The target was a DUF5519 family protein from Xanthomonadales, possibly just one domain of it, with this sequence: MHALRDTLSRRLRELGVEERAWPGRDDGFASLHFRGKEFAHFHHWSEIDIRLGKDVIKRERLVRAAPSKVHPDRASGSPWFEIALNSTADVDEALRLVKLVVASMERKA

The starting binder was an antibody Fv: VH: EVQLVESGGGLVQPGGSLRLSCAASGFTFSNYVMSWVRQAPGKGPEWVANINKDGSTTHYVDSVKGRFTISRDNAKNSLYLQMNSLRAEDTAVYYCARLSPDYYDADYWGQGTLVTVSS VL: DIQMTQSPSSLSASVGDRVTVTCRASEFIIAMVNWYQQKPGKAPKVLIYATEFEESGVPSRFSGSGSGTDFTLTISSLQPEDFATYYCQQATSYPHTFGQGTKLEIK

Binder residues here carry a VH or VL label and are numbered sequentially along each chain, while unlabeled residues belong to the target. All structures and outcomes came from computer prediction, and no binding was measured in the lab.

The site combined strand residues, including R20, S31, E38, H41, R51 and W80, with loops bearing W22, P23, R25, F29 and the stretch from K69 to R74. In the starting model, CDR-H3 reached across both strands and loops, CDR-H1 met P72 and D73, and VL ran from R20 and W22 over to R51 and W80. This design was the initial baseline, the running best on which a script made each step's edits.

The first step was VH Y103I, in CDR-H3. The tyrosine had packed against W22, F29, E38, H41 and W80, and hydrogen-bonded to E38 and H41. The edit was computed to be strongly unfavorable, and the binder could no longer be placed with confidence. Isoleucine has neither a flat ring nor a hydroxyl, so it probably could not serve this mix of aromatic and polar neighbors.

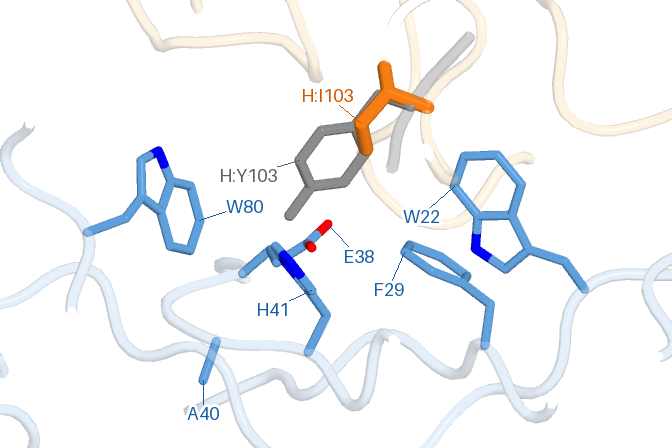
VH Y103I laid onto the baseline pose, with the old side chain in gray, the new one in orange, and target residues including F29, E38, H41 and W80 in blue. Throughout, dashed lines are the polar contacts of just the one model drawn; the discussion ignores those that don't recur across predictions.

Next came VH Y104I with VL Y49N. VH Y104 had rested against R25, and the framework residue VL Y49 had hydrogen-bonded to R51 and W80. Together the edits were computed to be unfavorable. The isoleucine only grazed W22 and R25, and the asparagine made no lasting contact, although VH R98 gained a salt bridge to D73. Both replacements were probably too short, but their effects could not be separated.

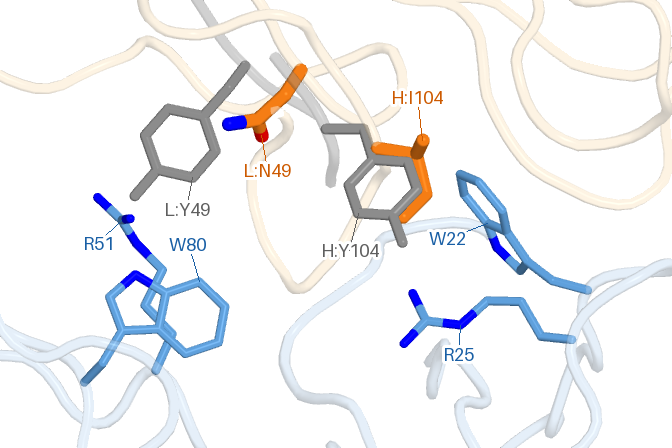
VH Y104I and VL Y49N with W22, R25, R51 and W80.

Another step paired VH Y103L, at the tyrosine touching E38 and H41, with VL F53I, whose CDR-L2 ring had lain against R51 and W80. The result was computed to be strongly unfavorable and yielded no reliable pose. Losing either ring could have cost packing around W80.

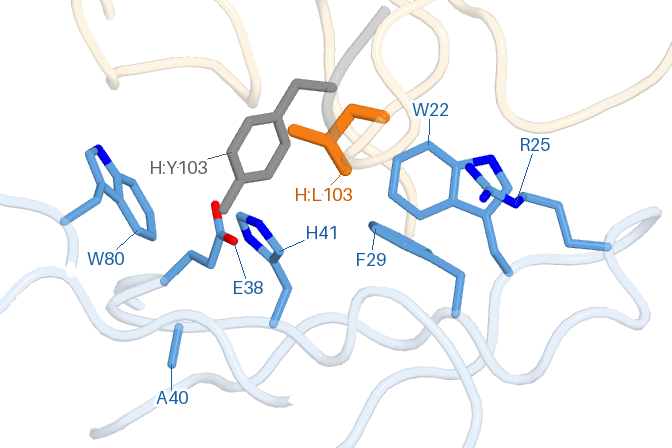
VH Y103L with W22, F29, E38, H41 and W80.

In CDR-L3, VL T92Y replaced a threonine that packed on W22. This was computed to be favorable and became the baseline. The tyrosine reached both W22 and P23, and neighboring VL S93 also settled against P23, though VL I30 lost a backbone hydrogen bond to R20. A broad ring likely covered the tryptophan and proline better than a small side chain could.

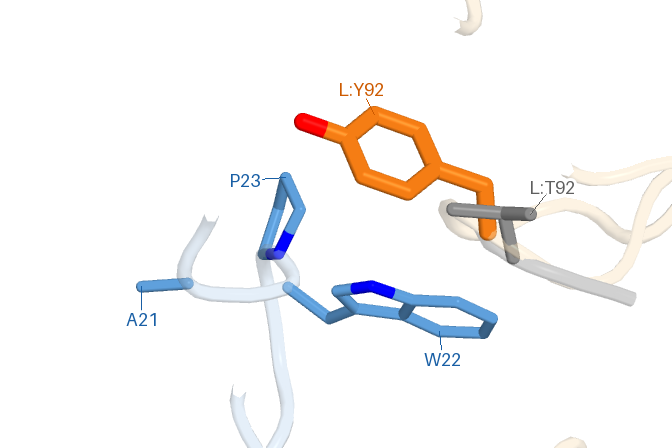
VL T92Y beside A21, W22 and P23.

VL I30D then changed a CDR-L1 isoleucine that lay against R20 and H33. It was computed to be strongly unfavorable. The aspartate formed a salt bridge with R20, but the H33 contact went, as did the packing of VH Y103 on W80 and VL S93 on P23. In this setting, the new charge pair apparently did not repay the lost packing.

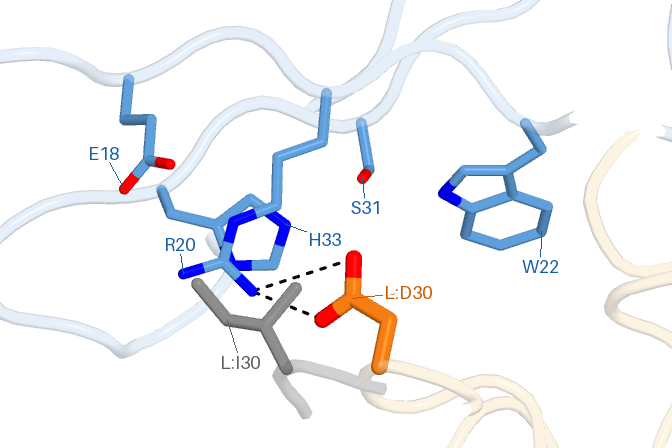
VL I30D with R20, W22 and H33.

The following step combined VH Y103S, VL F28G and VL A91F. The tyrosine had sat among F29, E38, H41 and W80, while VL F28 only brushed R20 and VL A91 only brushed W22. The set was computed to be strongly unfavorable, and the model found no dependable placement. Shrinking VH Y103 was a plausible cause, though the VL edits may have contributed.

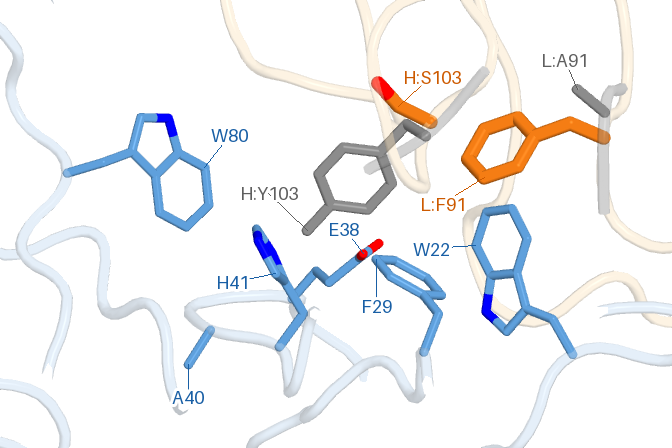
VH Y103S and VL A91F laid onto the baseline pose, with W22, F29, E38, H41 and W80.

VL A50L and VL Y92N changed an alanine that just reached E38 and the tyrosine covering W22 and P23. This pair was computed to be strongly unfavorable, again without a trustworthy pose. Leucine may have crowded the space near E38, or asparagine may have covered the loop poorly.

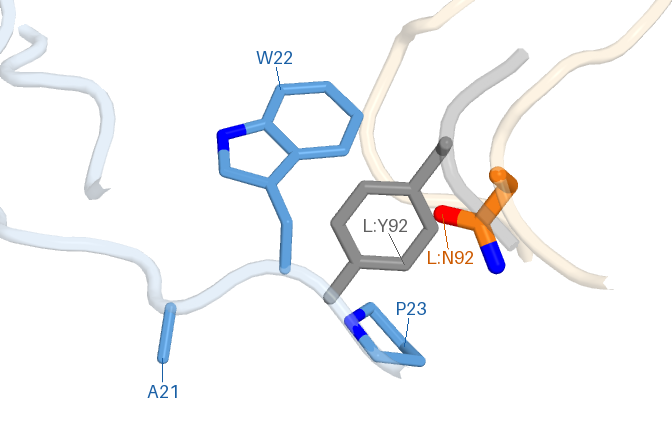
VL Y92N near A21, W22 and P23.

Back in CDR-L1, VL M32R replaced a methionine packed against W22 and E38. The edit was computed to be favorable and was carried forward. Arginine kept the W22 packing while adding a hydrogen bond to S31 and a salt bridge to E38. Elsewhere, VH T28 gained a backbone hydrogen bond to D73, and VL I30 eased off R20. Arginine seemed well matched here, with a long stem for the tryptophan and a charged tip for the glutamate.

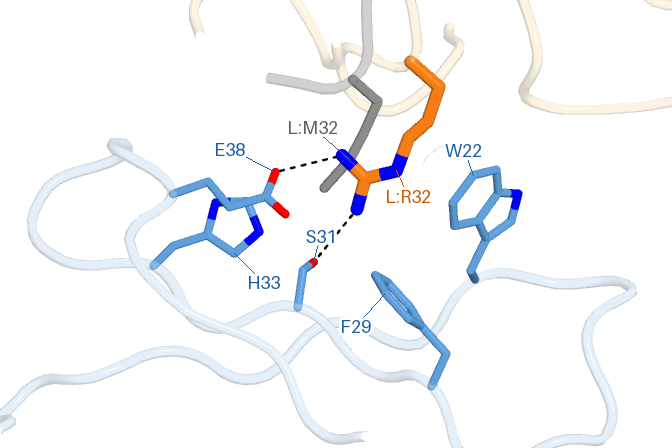
VL M32R with W22, S31 and E38.

The next step made VL I29V, VL I30D and VL A91V. VL I29 had no consistent target contact, VL I30 by now only skimmed R20, A21 and P23, and VL A91 lightly touched W22. The combination was computed to be favorable and became the baseline. VL V29 stayed off the target, VL D30 formed a salt bridge with R20, and VL V91 packed on W22.

The same aspartate had fared badly on its own. Perhaps the isoleucine now had less packing to lose, or perhaps the valines outweighed a continuing cost. No single edit could take the credit.

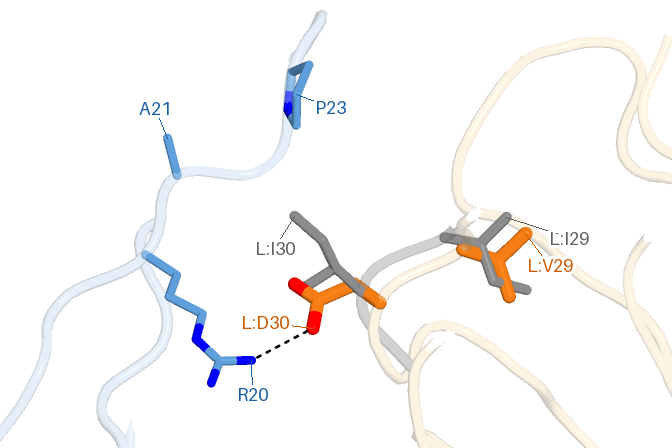
VL I30D and VL I29V near R20, A21 and P23.

VH N31S, VL V91A and VL Y92I followed. VH N31 had packed on P72 and VL V91 on W22, while VL Y92 lay on P23 and made a backbone hydrogen bond to W22. The change was computed to be roughly neutral, so the baseline stayed. Serine still met P72, and alanine retreated from W22, but isoleucine packed on that tryptophan and kept the backbone bond. One hydrophobic contact may have stood in for another.

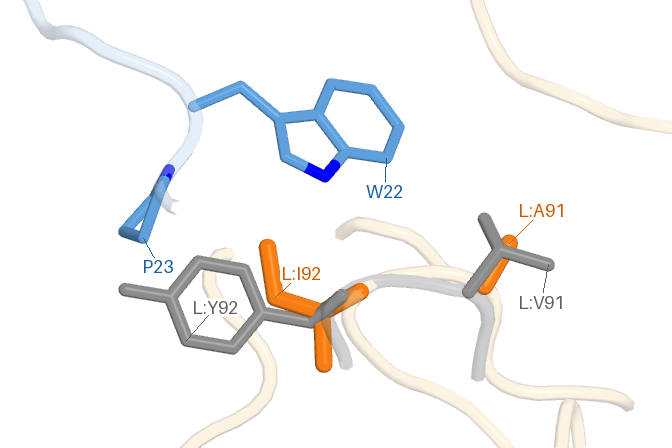
VL Y92I and VL V91A with W22 and P23.

Then came VH Y103F, VH Y104R and VL R32K. VH Y103 had hydrogen-bonded to E38 and H41, VH Y104 had packed on W22 and R25, and VL R32 had engaged W22, S31 and E38. These edits were computed to be strongly unfavorable. Phenylalanine kept only the packing on H41 and W80, lysine kept only W22, and the new arginine lay on W22 close to the like-charged R25. Both the loss of polar partners for E38 and charge repulsion were plausible causes.

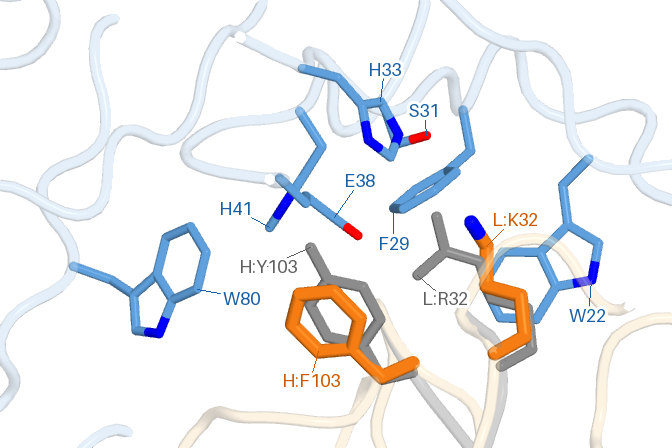
VH Y103F and VL R32K with W22, S31, E38, H41 and W80.

VH Y32H and VH S100D replaced a CDR-H1 tyrosine that packed on and hydrogen-bonded to D73, and a CDR-H3 serine with no regular target contact. The pair was computed to be favorable and was kept. Histidine made no stable contact and aspartate only grazed H71, so their own contacts did not explain the gain. The benefit may have been indirect, since VH T28 added a hydrogen bond to D73 and VH D102 began packing on H43.

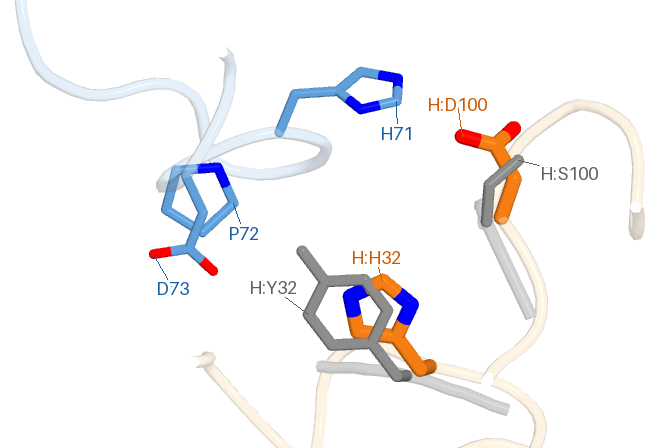
VH Y32H and VH S100D beside H71, P72 and D73.

VL R32N shortened the arginine that touched W22, S31 and E38. On its own, it was computed to be strongly unfavorable. Asparagine retained only the W22 packing, and the pose shifted, parting VH T28 from D73 and VH D102 from H43. The arginine's polar contacts had probably helped hold the whole Fv in position.

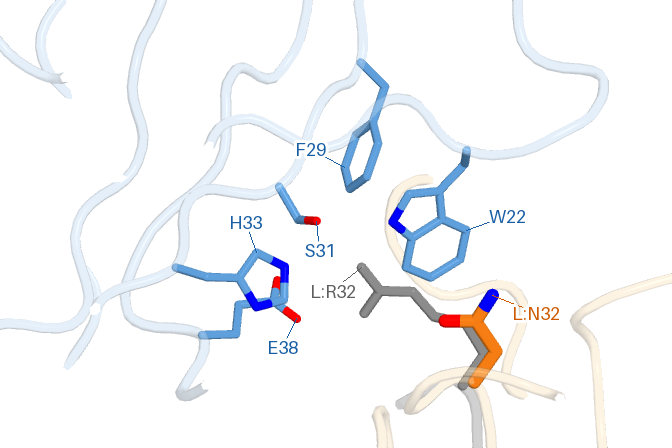
VL R32N with W22, S31 and E38.

A further step joined VH Y103D to VL Y92Q, replacing the tyrosine among F29, E38, H41 and W80 and the one beside W22 and P23. The outcome was computed to be strongly unfavorable, with no credible pose. Both rings were gone, and the aspartate would likely have brought a negative charge close to E38.

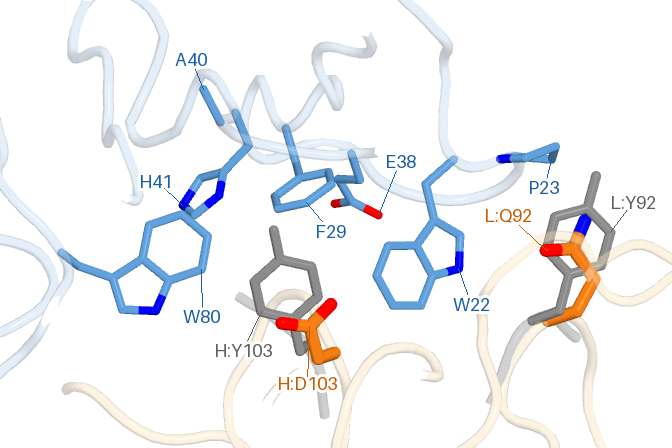
VH Y103D and VL Y92Q laid onto the baseline pose, with W22, P23, E38, H41 and W80.

VH Y103M changed that same CDR-H3 tyrosine alone, with its ring packing and its hydrogen bonds to E38 and H41. The edit was computed to be unfavorable. Methionine still packed on H41 and W80 but gave up F29 and E38, and the links from VL R32 to S31 and VL E54 to R51 also disappeared. A flexible chain could apparently fill part of the space without supplying the polar contacts.

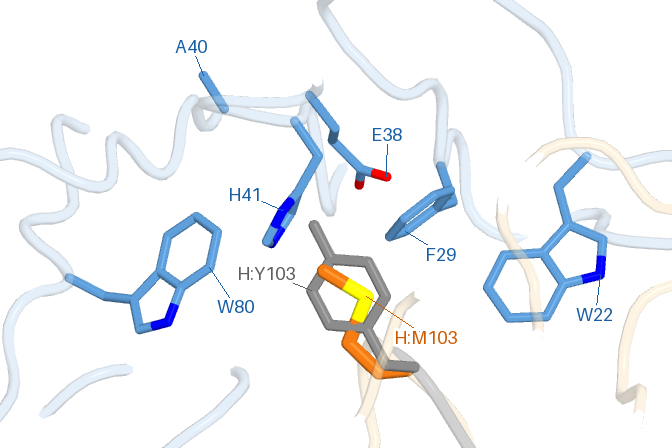
VH Y103M with F29, E38, H41 and W80.

VL V91R replaced the valine resting on W22 and was computed to be strongly unfavorable. The new residue made a backbone hydrogen bond to W22 but lost the packing. VL Y92 lost its own backbone bond to W22, and VH T28 its bonds to D73. A long, charged side chain probably fit poorly where a compact one had sat.

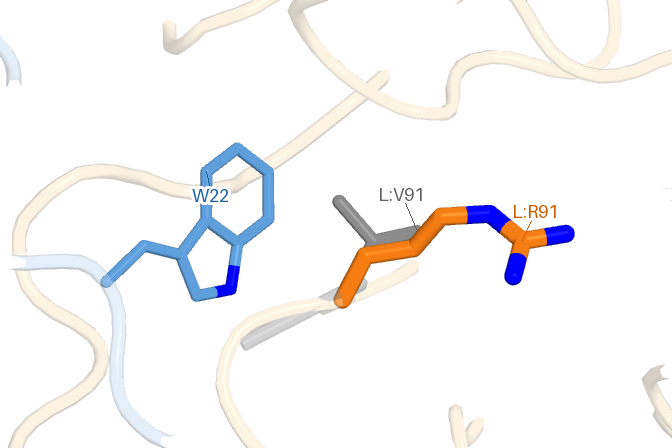
VL V91R next to W22.

VH N31D, VL V91I and VL Y92D altered residues that had packed on P72, W22 and P23, respectively. Together they were computed to be strongly unfavorable. The binder adopted a different pose, in which VH D31 had no persistent contact, VL I91 brushed A75, and VL D92 formed a salt bridge and a backbone hydrogen bond with R74. Those contacts apparently did not make up for leaving the W22 loop.

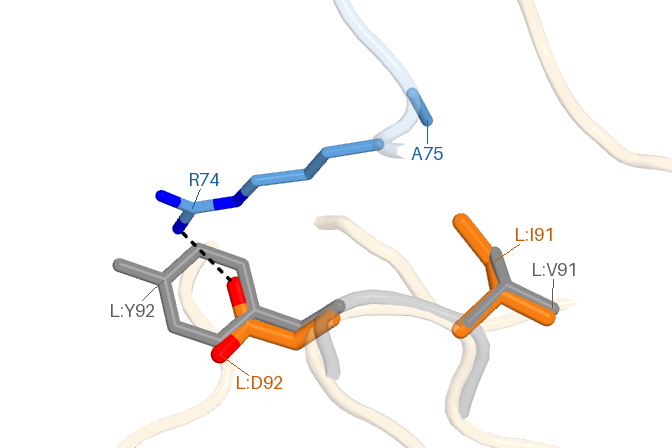
VL Y92D and VL V91I near R74 and A75, with the old binder laid onto the new pose.

VH Y104F removed the hydroxyl from the tyrosine lying against W22 and R25. This was computed to be about neutral, and the baseline was retained. Phenylalanine packed on the same residues, suggesting that the ring did the work at this position.

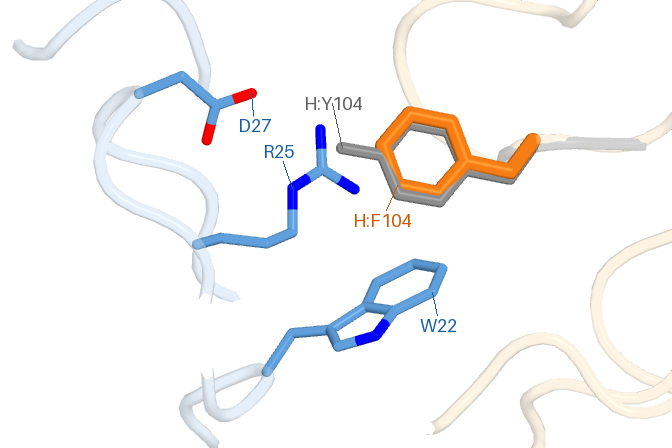
VH Y104F with W22, R25 and D27.

The best design overall carried VH Y32H and S100D together with VL I29V, I30D, M32R, A91V and T92Y. It was computed to be far more favorable than the start, with a confidently predicted interface.

Its sequence was: VH: EVQLVESGGGLVQPGGSLRLSCAASGFTFSNHVMSWVRQAPGKGPEWVANINKDGSTTHYVDSVKGRFTISRDNAKNSLYLQMNSLRAEDTAVYYCARLDPDYYDADYWGQGTLVTVSS VL: DIQMTQSPSSLSASVGDRVTVTCRASEFVDARVNWYQQKPGKAPKVLIYATEFEESGVPSRFSGSGSGTDFTLTISSLQPEDFATYYCQQVYSYPHTFGQGTKLEIK

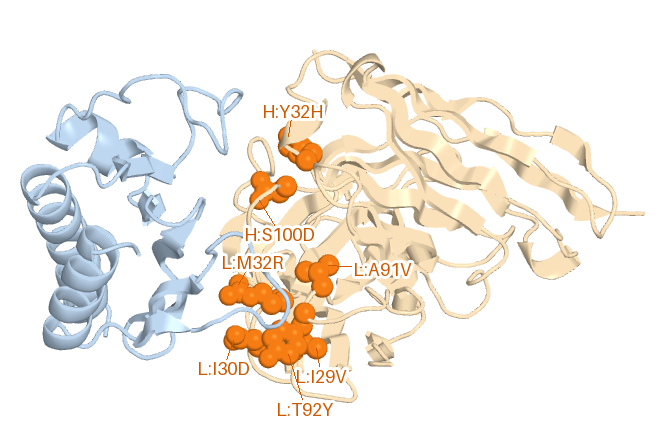
The final complex, with the target in pale blue, the binder in pale orange, and side chains that differ from the start as orange spheres.

Against this target, the predictions favored tyrosine at VH 103, packing among F29, H41 and W80 and hydrogen-bonding to E38 and H41. Every design that replaced it fared worse. They also favored arginine at VL 32, spanning W22, S31 and E38. Around W22, P23 and R25, they favored nonpolar surface: an aromatic ring at VH 104, a small hydrophobic residue at VL 91, and tyrosine at VL 92, where isoleucine was tolerated alongside other edits.

The modeled interface also rested on VH P101 and VH D102 against R25 and the histidines, though neither was varied, and on VH T28 at D73. VL Y49 and VL F53 met W80, while acidic VL D30, VL E52 and VL E54 paired with R20, K37 and R51. The predictions argued against shortening VL R32, putting a long charged residue at VL 91, or trading established packing for a salt bridge, as aspartate at VL 30 did when introduced alone.